The target is a RusA family crossover junction endodeoxyribonuclease from Roseobacteraceae.

Target sequence: MNDDVFHEVTLPLEFMVSGTPVSLQGSPKSKSAWKQEVRKAVHATVPEGAWLFEHKISVTIYDFPADTPAGDVDNIVKVILDAMNGTVYADDNQVARVAVQRFLPEEVANFTDPPNVVAKAMAIGDPPFVFIRVSDDPIGEAQ

Starting nanobody, numbered sequentially along the chain: DVQLVESGGGLVQPGGSLRLSCAASESIAGINSLAWYRQGPGEQRELVAVINRFGFIYYADSVKGRFTISRDNAKNMVYLLMSNLRPEDTAVYYCNRYGGTPWGQGTQVTVSS

Backbone model:
Amino acid sequence: MNDDVFHEVTLPLEFMVSGTPVSLQGSPKSKSAWKQEVRKAVHATVPEGAWLFEHKISVTIYDFPADTPAGDVDNIVKVILDAMNGTVYADDNQVARVAVQRFLPEEVANFTDPPNVVAKAMAIGDPPFVFIRVSDDPIGEAQ
Amino acid sequence: DVQLVESGGGLVQPGGSLRLSCAASESIAGINSLAWYRQGPGEQRELVAVINRFGFIYYADSVKGRFTISRDNAKNMVYLLMSNLRPEDTAVYYCNRYGGTPWGQGTQVTVSS
Repeated sequence: MNDDVFHEVTLPLEFMVSGTPVSLQGSPKSKSAWKQEVRKAVHATVPEGAWLFEHKISVTIYDFPADTPAGDVDNIVKVILDAMNGTVYADDNQVARVAVQRFLPEEVANFTDPPNVVAKAMAIGDPPFVFIRVSDDPIGEAQ
Repeated sequence: DVQLVESGGGLVQPGGSLRLSCAASESIAGINSLAWYRQGPGEQRELVAVINRFGFIYYADSVKGRFTISRDNAKNMVYLLMSNLRPEDTAVYYCNRYGGTPWGQGTQVTVSS
């Protein structure tokens, strides 16, 4: 019987979320709205009903604000991870590695010879946006 | 509304070079990201290179170091300079706005001895 065959999803999973990420310190309403934007981006990249990953994963977050943000870069991490819980993975303890980096507009203009994944985000994105990569290689940031 | 027409393809030996051109019917100055894609025999279309309006560039790993994308807003042209060509670069090459439709006819590049 093949009536229960689902679309297979392979890592790495990469996607962009337009807008300014909401800080952990944000209001419950703004955090919920941002989580919905993250989930929409996941679903546009993977079909609904796809298998949740049940193994250890690595998450890379590149933040591209339109101007200098008020808050610390690490404050955007938890809300993004919470949004992916239940859509990408089943349990936060599966996240073995998180990397987050903010690229301010002036820094983007002066960033020469970036890693290729950053170069792609810089060339195709229009700030503000967040680039998210989910992989099963905790050391494979360069891939 | 903007039409993008590819040209400059042809037959070339391995290790050779070609310059592809993409002529726009209207100004490209306001278009953020312009891209070259390619589609080999029996393959899905893949992104080759992107250049945005600020000059930031992305290359697929398979072509990085060998291909150069450029953009001339004054002439409404996008170029792809391909060097050190390999048989696996054989494809129909397309120019488009990143994420855009529709597709043009493309230009065939064939790398064969």

All structures and effects on binding here are computed rather than measured, and reflect how a prediction model judges the interface.

## Trial 1: V50M/R53L/Y59R

Predicted binding after V50M/R53L/Y59R is worse than that of the starting design, our first baseline. In that design, the binder's Val50 rests against target Ala123 and Ile124, Arg53 grazes target Asp126, and the backbone of Tyr59 hydrogen-bonds to target Asn116. The variant cannot be placed reliably, so the contacts don't reveal which CDR2 mutation hurts.

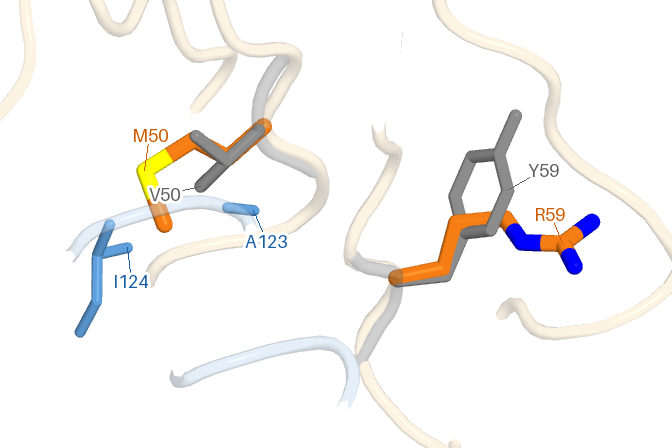
V50M and Y59R overlaid on the baseline pose near target Ala123 and Ile124, with old side chains gray, new ones orange and target residues blue. Each close-up shows one of several predicted models, with close polar atoms joined by dashes; the text counts only contacts that most of the models share.

## Trial 2: N52I/F56S/Y59S

Against the baseline, N52I/F56S/Y59S is predicted to lose heavily on binding. Isoleucine's side chain cannot reproduce the hydrogen bond from binder Asn52 to the backbone of target Met122. Serine is probably too small to cover target Val108, Ala109 and Met122 as binder Phe56 does, though no dependable pose emerges to confirm it.

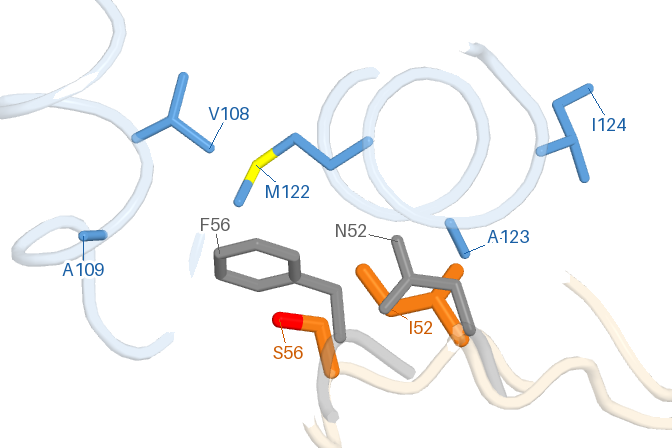
F56S and N52I overlaid on the baseline pose near target Val108, Ala109 and Met122.

## Trial 3: V50F/Y59N/Y98W

With V50F/Y59N/Y98W applied, predicted binding is sharply reduced. Binder Val50 and CDR3's Tyr98 both lean on target Ile124 in the baseline. Enlarging both may crowd that spot, but the variant's placement is uncertain.

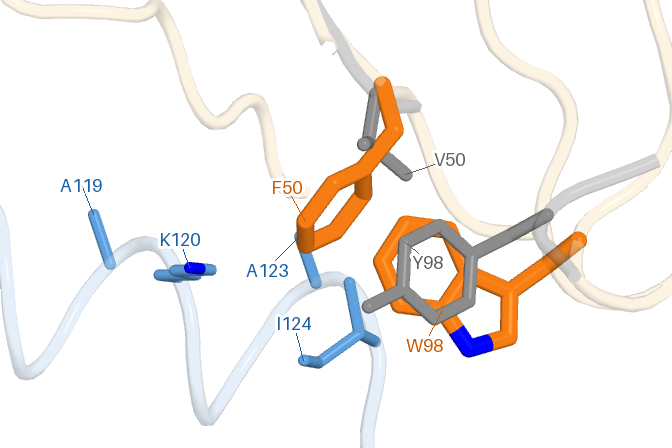
Y98W and V50F overlaid on the baseline pose near target Ala123 and Ile124.

## Trial 4: N52Q/F56W/Y98V

Computed binding after N52Q/F56W/Y98V is far worse than the baseline's. Two binder side chains beside target Met122 grow, while the one against target Ile124 shrinks. Shape may matter even where the chemistry stays similar, although there is no trustworthy pose to check.

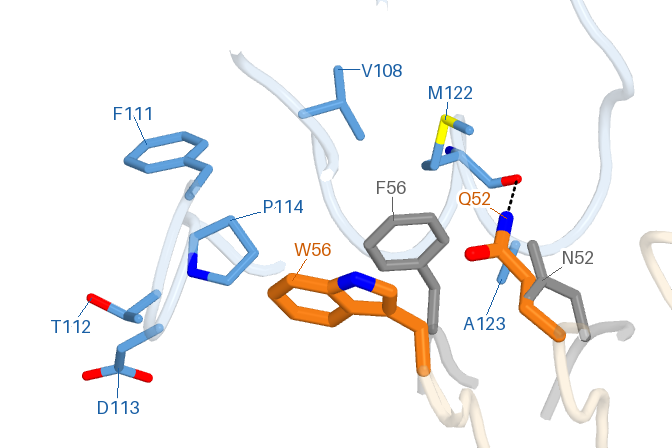
F56W and N52Q with target residues including Val108, Phe111 and Met122.

## Trial 5: F56Y

Against the baseline, F56Y wins on predicted binding. The CDR2 ring still lies against target Val108 and Met122, and its new hydroxyl hydrogen-bonds to the target backbone at Val108 and Ala109. Tyrosine seems to suit this hydrophobic patch because polar backbone atoms are within reach at its edge. F56Y is carried forward.

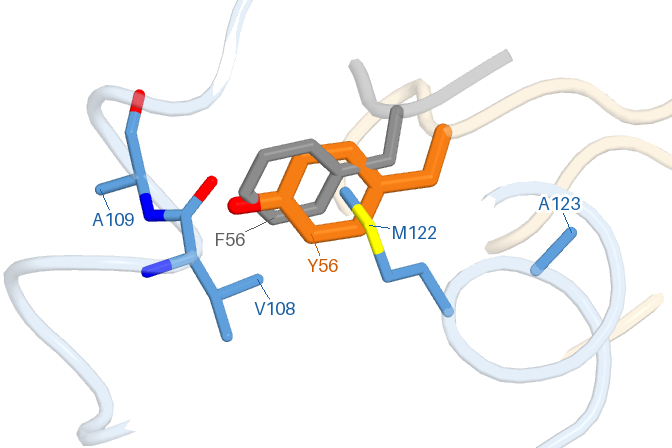
F56Y with target Val108, Ala109, Met122 and Ala123.

## Trial 6: N32L/S33L/I57N

With N32L/S33L/I57N applied, binding is expected to fall steeply. In the baseline's CDR1, Asn32 touches target Asp126 and Ser33 hydrogen-bonds to the backbone of target Ala123, while CDR2's Ile57 only skims the target. The new pose is unresolved, but leucines are plausibly poor partners for an acid and a polar backbone group.

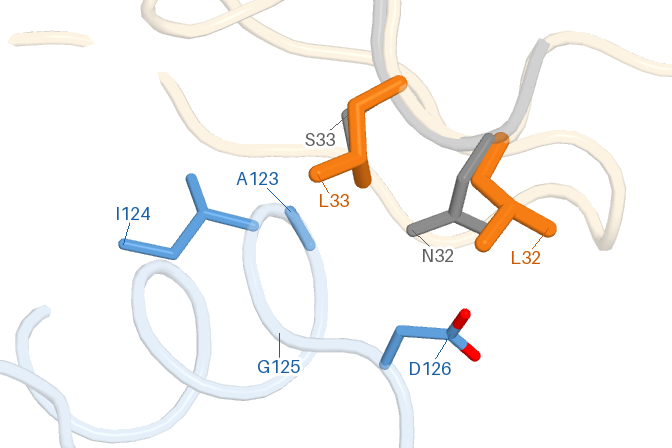
S33L and N32L overlaid on the baseline pose near target Ala123 through Asp126.

## Trial 7: V50M/N52M/Y56F

Modelled binding after V50M/N52M/Y56F is much weaker than the baseline's, with no reliable pose. The binder gives up the side-chain groups at 52 and 56 that hydrogen-bond to the target backbone. Two long methionines may also fit badly against target Ala123.

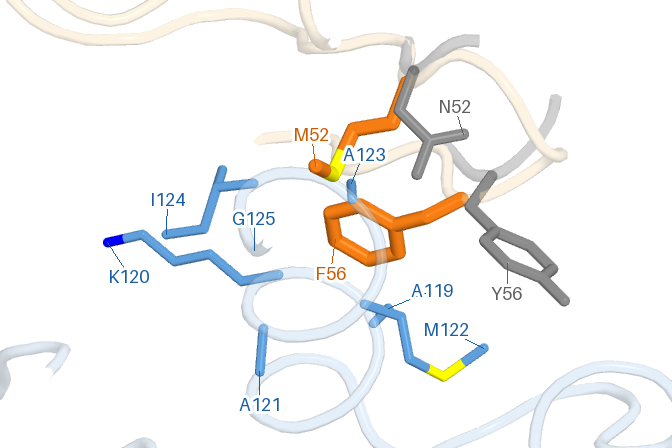
Y56F and N52M overlaid on the baseline pose near target Met122 and Ala123.

## Trial 8: Y56D/Y58N/Y98D

Against the baseline, Y56D/Y58N/Y98D loses badly on predicted binding. Three binder rings disappear, including Tyr58, which lies along target Asn116, Ala119 and Lys120. No clear placement emerges, and short polar side chains probably cannot replace that broad contact with the target's helices.

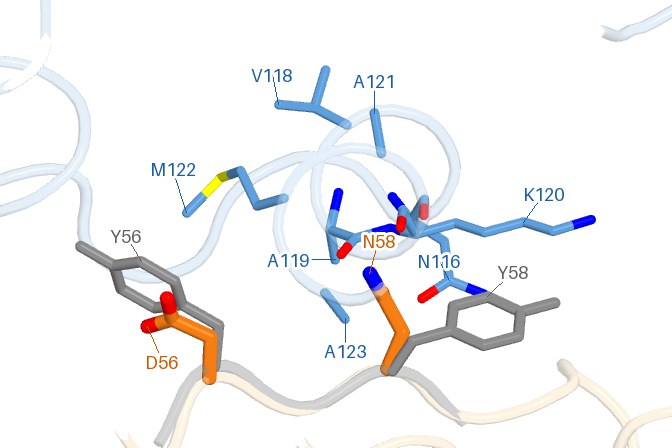
Y56D and Y58N overlaid on the baseline pose near target Asn116, Ala119, Lys120 and Met122.

## Trial 9: V50A

With V50A applied, predicted binding is roughly maintained. Alanine only brushes target Ala123 and Ile124, where valine sits snugly, so that close contact appears dispensable. The baseline keeps Val50.

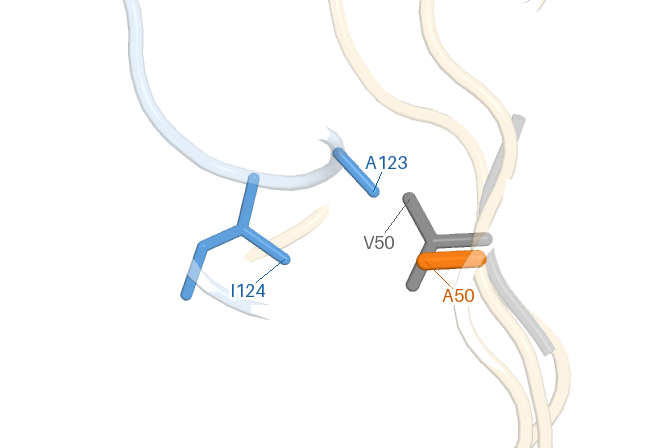
V50A with target Ala123 and Ile124.

## Trial 10: G55E

Computed binding after G55E is on par with the baseline's. Neither glycine nor glutamate at this CDR2 position makes lasting contact with the target, which probably explains the tolerance. The mutation is not kept.

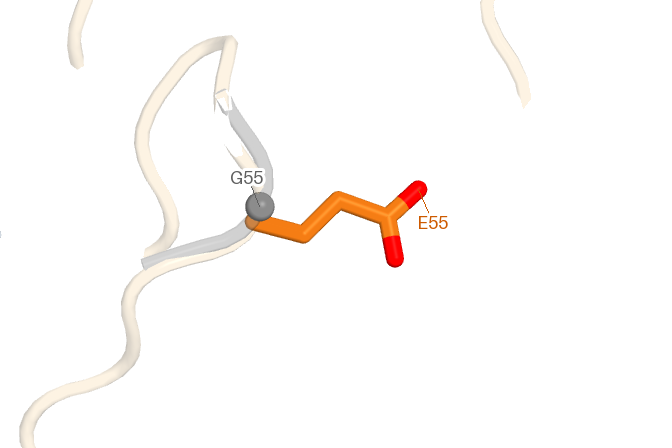
G55E, with no target residue close enough to draw.

## Trial 11: V50L/Y58E/Y98L

Against the baseline, V50L/Y58E/Y98L is predicted to lose by a wide margin. Glutamate at binder position 58 could in principle pair with target Lys120, but no credible pose supports that. Losing the rings at 58 and 98 is a plausible cause, though the larger Leu50 may contribute.

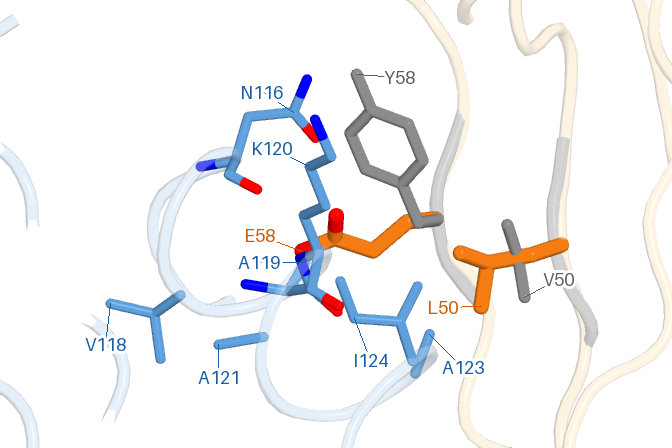
Y58E and V50L overlaid on the baseline pose near target Asn116, Lys120 and Ile124.

## Trial 12: V50A/F54R/G99Q

With V50A/F54R/G99Q applied, predicted binding is enhanced. Binder Ala50 again loosens contact with target Ala123 and Ile124, and position 99 has no persistent partner before or after. Arg54 just reaches target Asp126 and Pro127, where Phe54 makes no stable contact. A positive charge near that aspartate may help, but such light contacts don't fully explain the gain. All three mutations join the baseline.

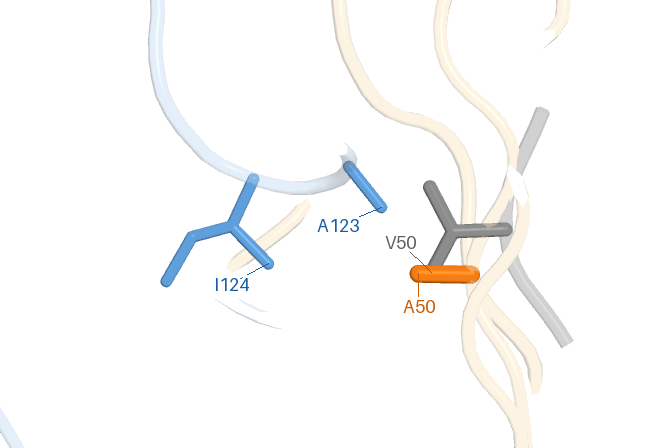
V50A with target Ala123 and Ile124.

## Trial 13: S33A/A50V/Y56N

Modelled binding after S33A/A50V/Y56N is about level with the baseline's. Binder Ala33 loses serine's bond to target Ala123, Asn56 leaves target Val108 and Met122 for Ala123, and Tyr59 loses its backbone bond to target Asn116.

In exchange, binder Val50 restores close contact with target Ala123 and Ile124, and Gln99 meets target Phe15. Binder Gln44 and Asn52 also gain bonds to the target backbone at Glu8 and Ala123, respectively. These gains seem to offset the losses, and the baseline stays.

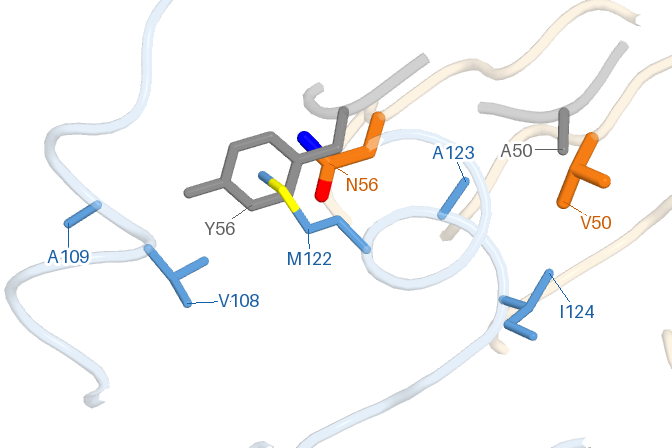
Y56N and A50V with target Val108, Met122, Ala123 and Ile124.

## Trial 14: R54I/Y56L/Y58Q

Against the baseline, R54I/Y56L/Y58Q falls far behind on computed binding. The binder loses a charge near target Asp126, its hydrogen bond to target Val108 and the ring along target Lys120. Without a settled pose, these costs cannot be separated.

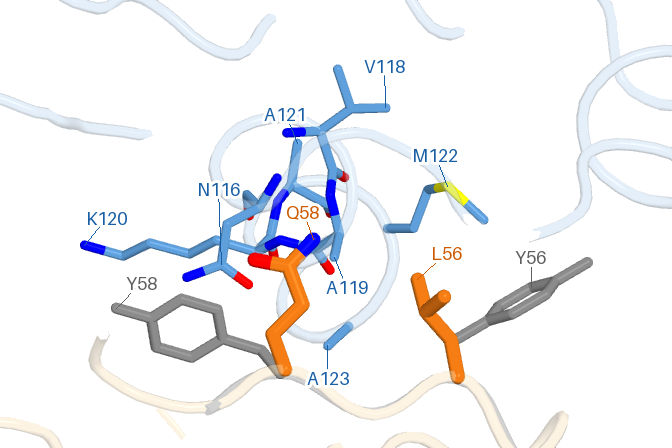
Y58Q and Y56L overlaid on the baseline pose near target Asn116, Lys120 and Met122.

## Trial 15: N52W/G55E/G100S

With N52W/G55E/G100S applied, binding is predicted to improve. Binder Trp52 stays against target Ala123 and trades asparagine's bond to the Met122 backbone for bonds to the Gly125 backbone and Asp126 in the adjoining target loop. Positions 55 and 100 still have no regular contact.

Elsewhere, binder Asn32 switches its hydrogen bond from target Gly125 to Asp126, Leu47 meets target Lys120, and Ala50 settles against target Ala123, while Arg53 loses its salt bridge to target Asp126. Tryptophan offers both a broad face and a hydrogen-bond donor, which may suit this helix end, but it is not tested alone. All three mutations are carried forward.

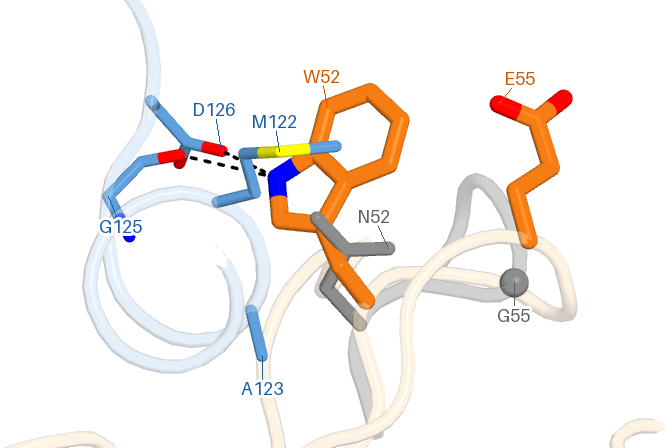
N52W and G55E with target Met122, Ala123, Gly125 and Asp126.

## Trial 16: A50V/Y56N/Q99E

Predicted binding after A50V/Y56N/Q99E is far below the baseline's. The binder adds bulk beside target Ala123, removes the ring against target Val108 and Met122, and puts a charge where Gln99 skims target Ala44 and Thr45. The resulting pose is too uncertain to interpret.

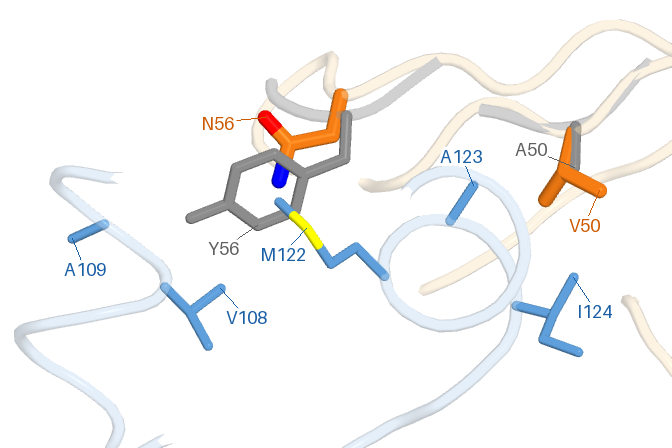
Y56N and A50V overlaid on the baseline pose near target Val108, Met122 and Ala123.

## Trial 17: Y56N

Against the baseline, Y56N alone loses heavily on predicted binding and leaves no convincing pose. Asparagine is probably too short to cover target Met122 and reach the Val108 backbone as tyrosine does. Its tolerance in trial 13 came with different binder residues, including Ala33 and Asn52, and rearranged contacts, so the cost appears to depend on context.

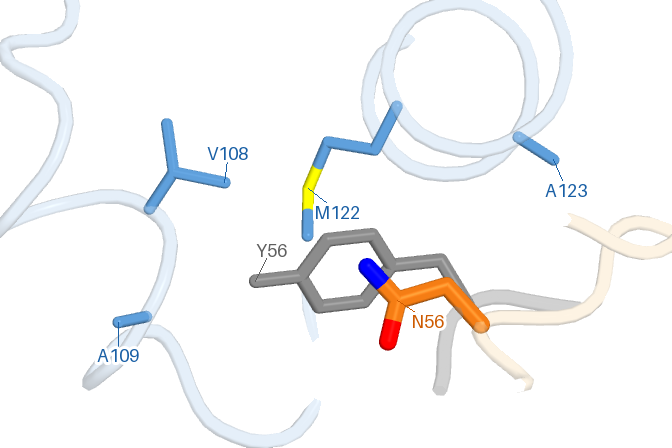
Y56N overlaid on the baseline pose near target Val108, Ala109, Met122 and Ala123.

## The final design

The best design comes from trial 15 and carries V50A/N52W/F54R/G55E/F56Y/G99Q/G100S. It is predicted to bind far better than the start, with a confidently modelled interface.

Final sequence: DVQLVESGGGLVQPGGSLRLSCAASESIAGINSLAWYRQGPGEQRELVAAIWRREYIYYADSVKGRFTISRDNAKNMVYLLMSNLRPEDTAVYYCNRYQSTPWGQGTQVTVSS

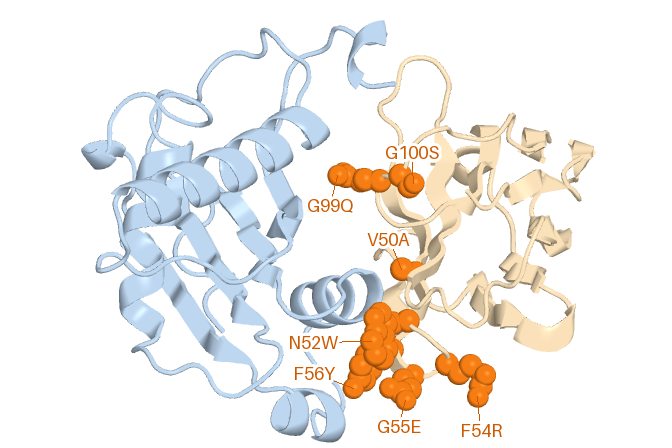
The final complex, with the target pale blue, the binder pale orange and side chains that differ from the start as orange spheres.

## What this target wants

The predictions favor a binder that covers the target's helical surface at Val108 and from Asn116 to Ile124 with aromatic side chains, while hydrogen-bonding to exposed backbone. Binder Tyr56 has the clearest support, beating both phenylalanine and asparagine in single mutations. Tyr58 lies along target Asn116, Ala119 and Lys120, and Tyr98 covers target Met16 and Ile124. Both look worth keeping, though they are only replaced alongside other mutations.

Around target Ala123 through Asp126, the favored design supplies hydrogen bonds from Trp52, Asn32 and Ser33. At the other end, binder Asp61 and the Tyr59 backbone hold target Asn116, with Leu47 against target Lys120. Binder position 50 accepts small alanine or valine, and 55 tolerates a charge.

The predictions argue against swapping the interface tyrosines for smaller polar or aliphatic residues. More tentatively, since the evidence comes from combined mutations, they also disfavor anything larger than valine at 50 and leucines at 32 and 33.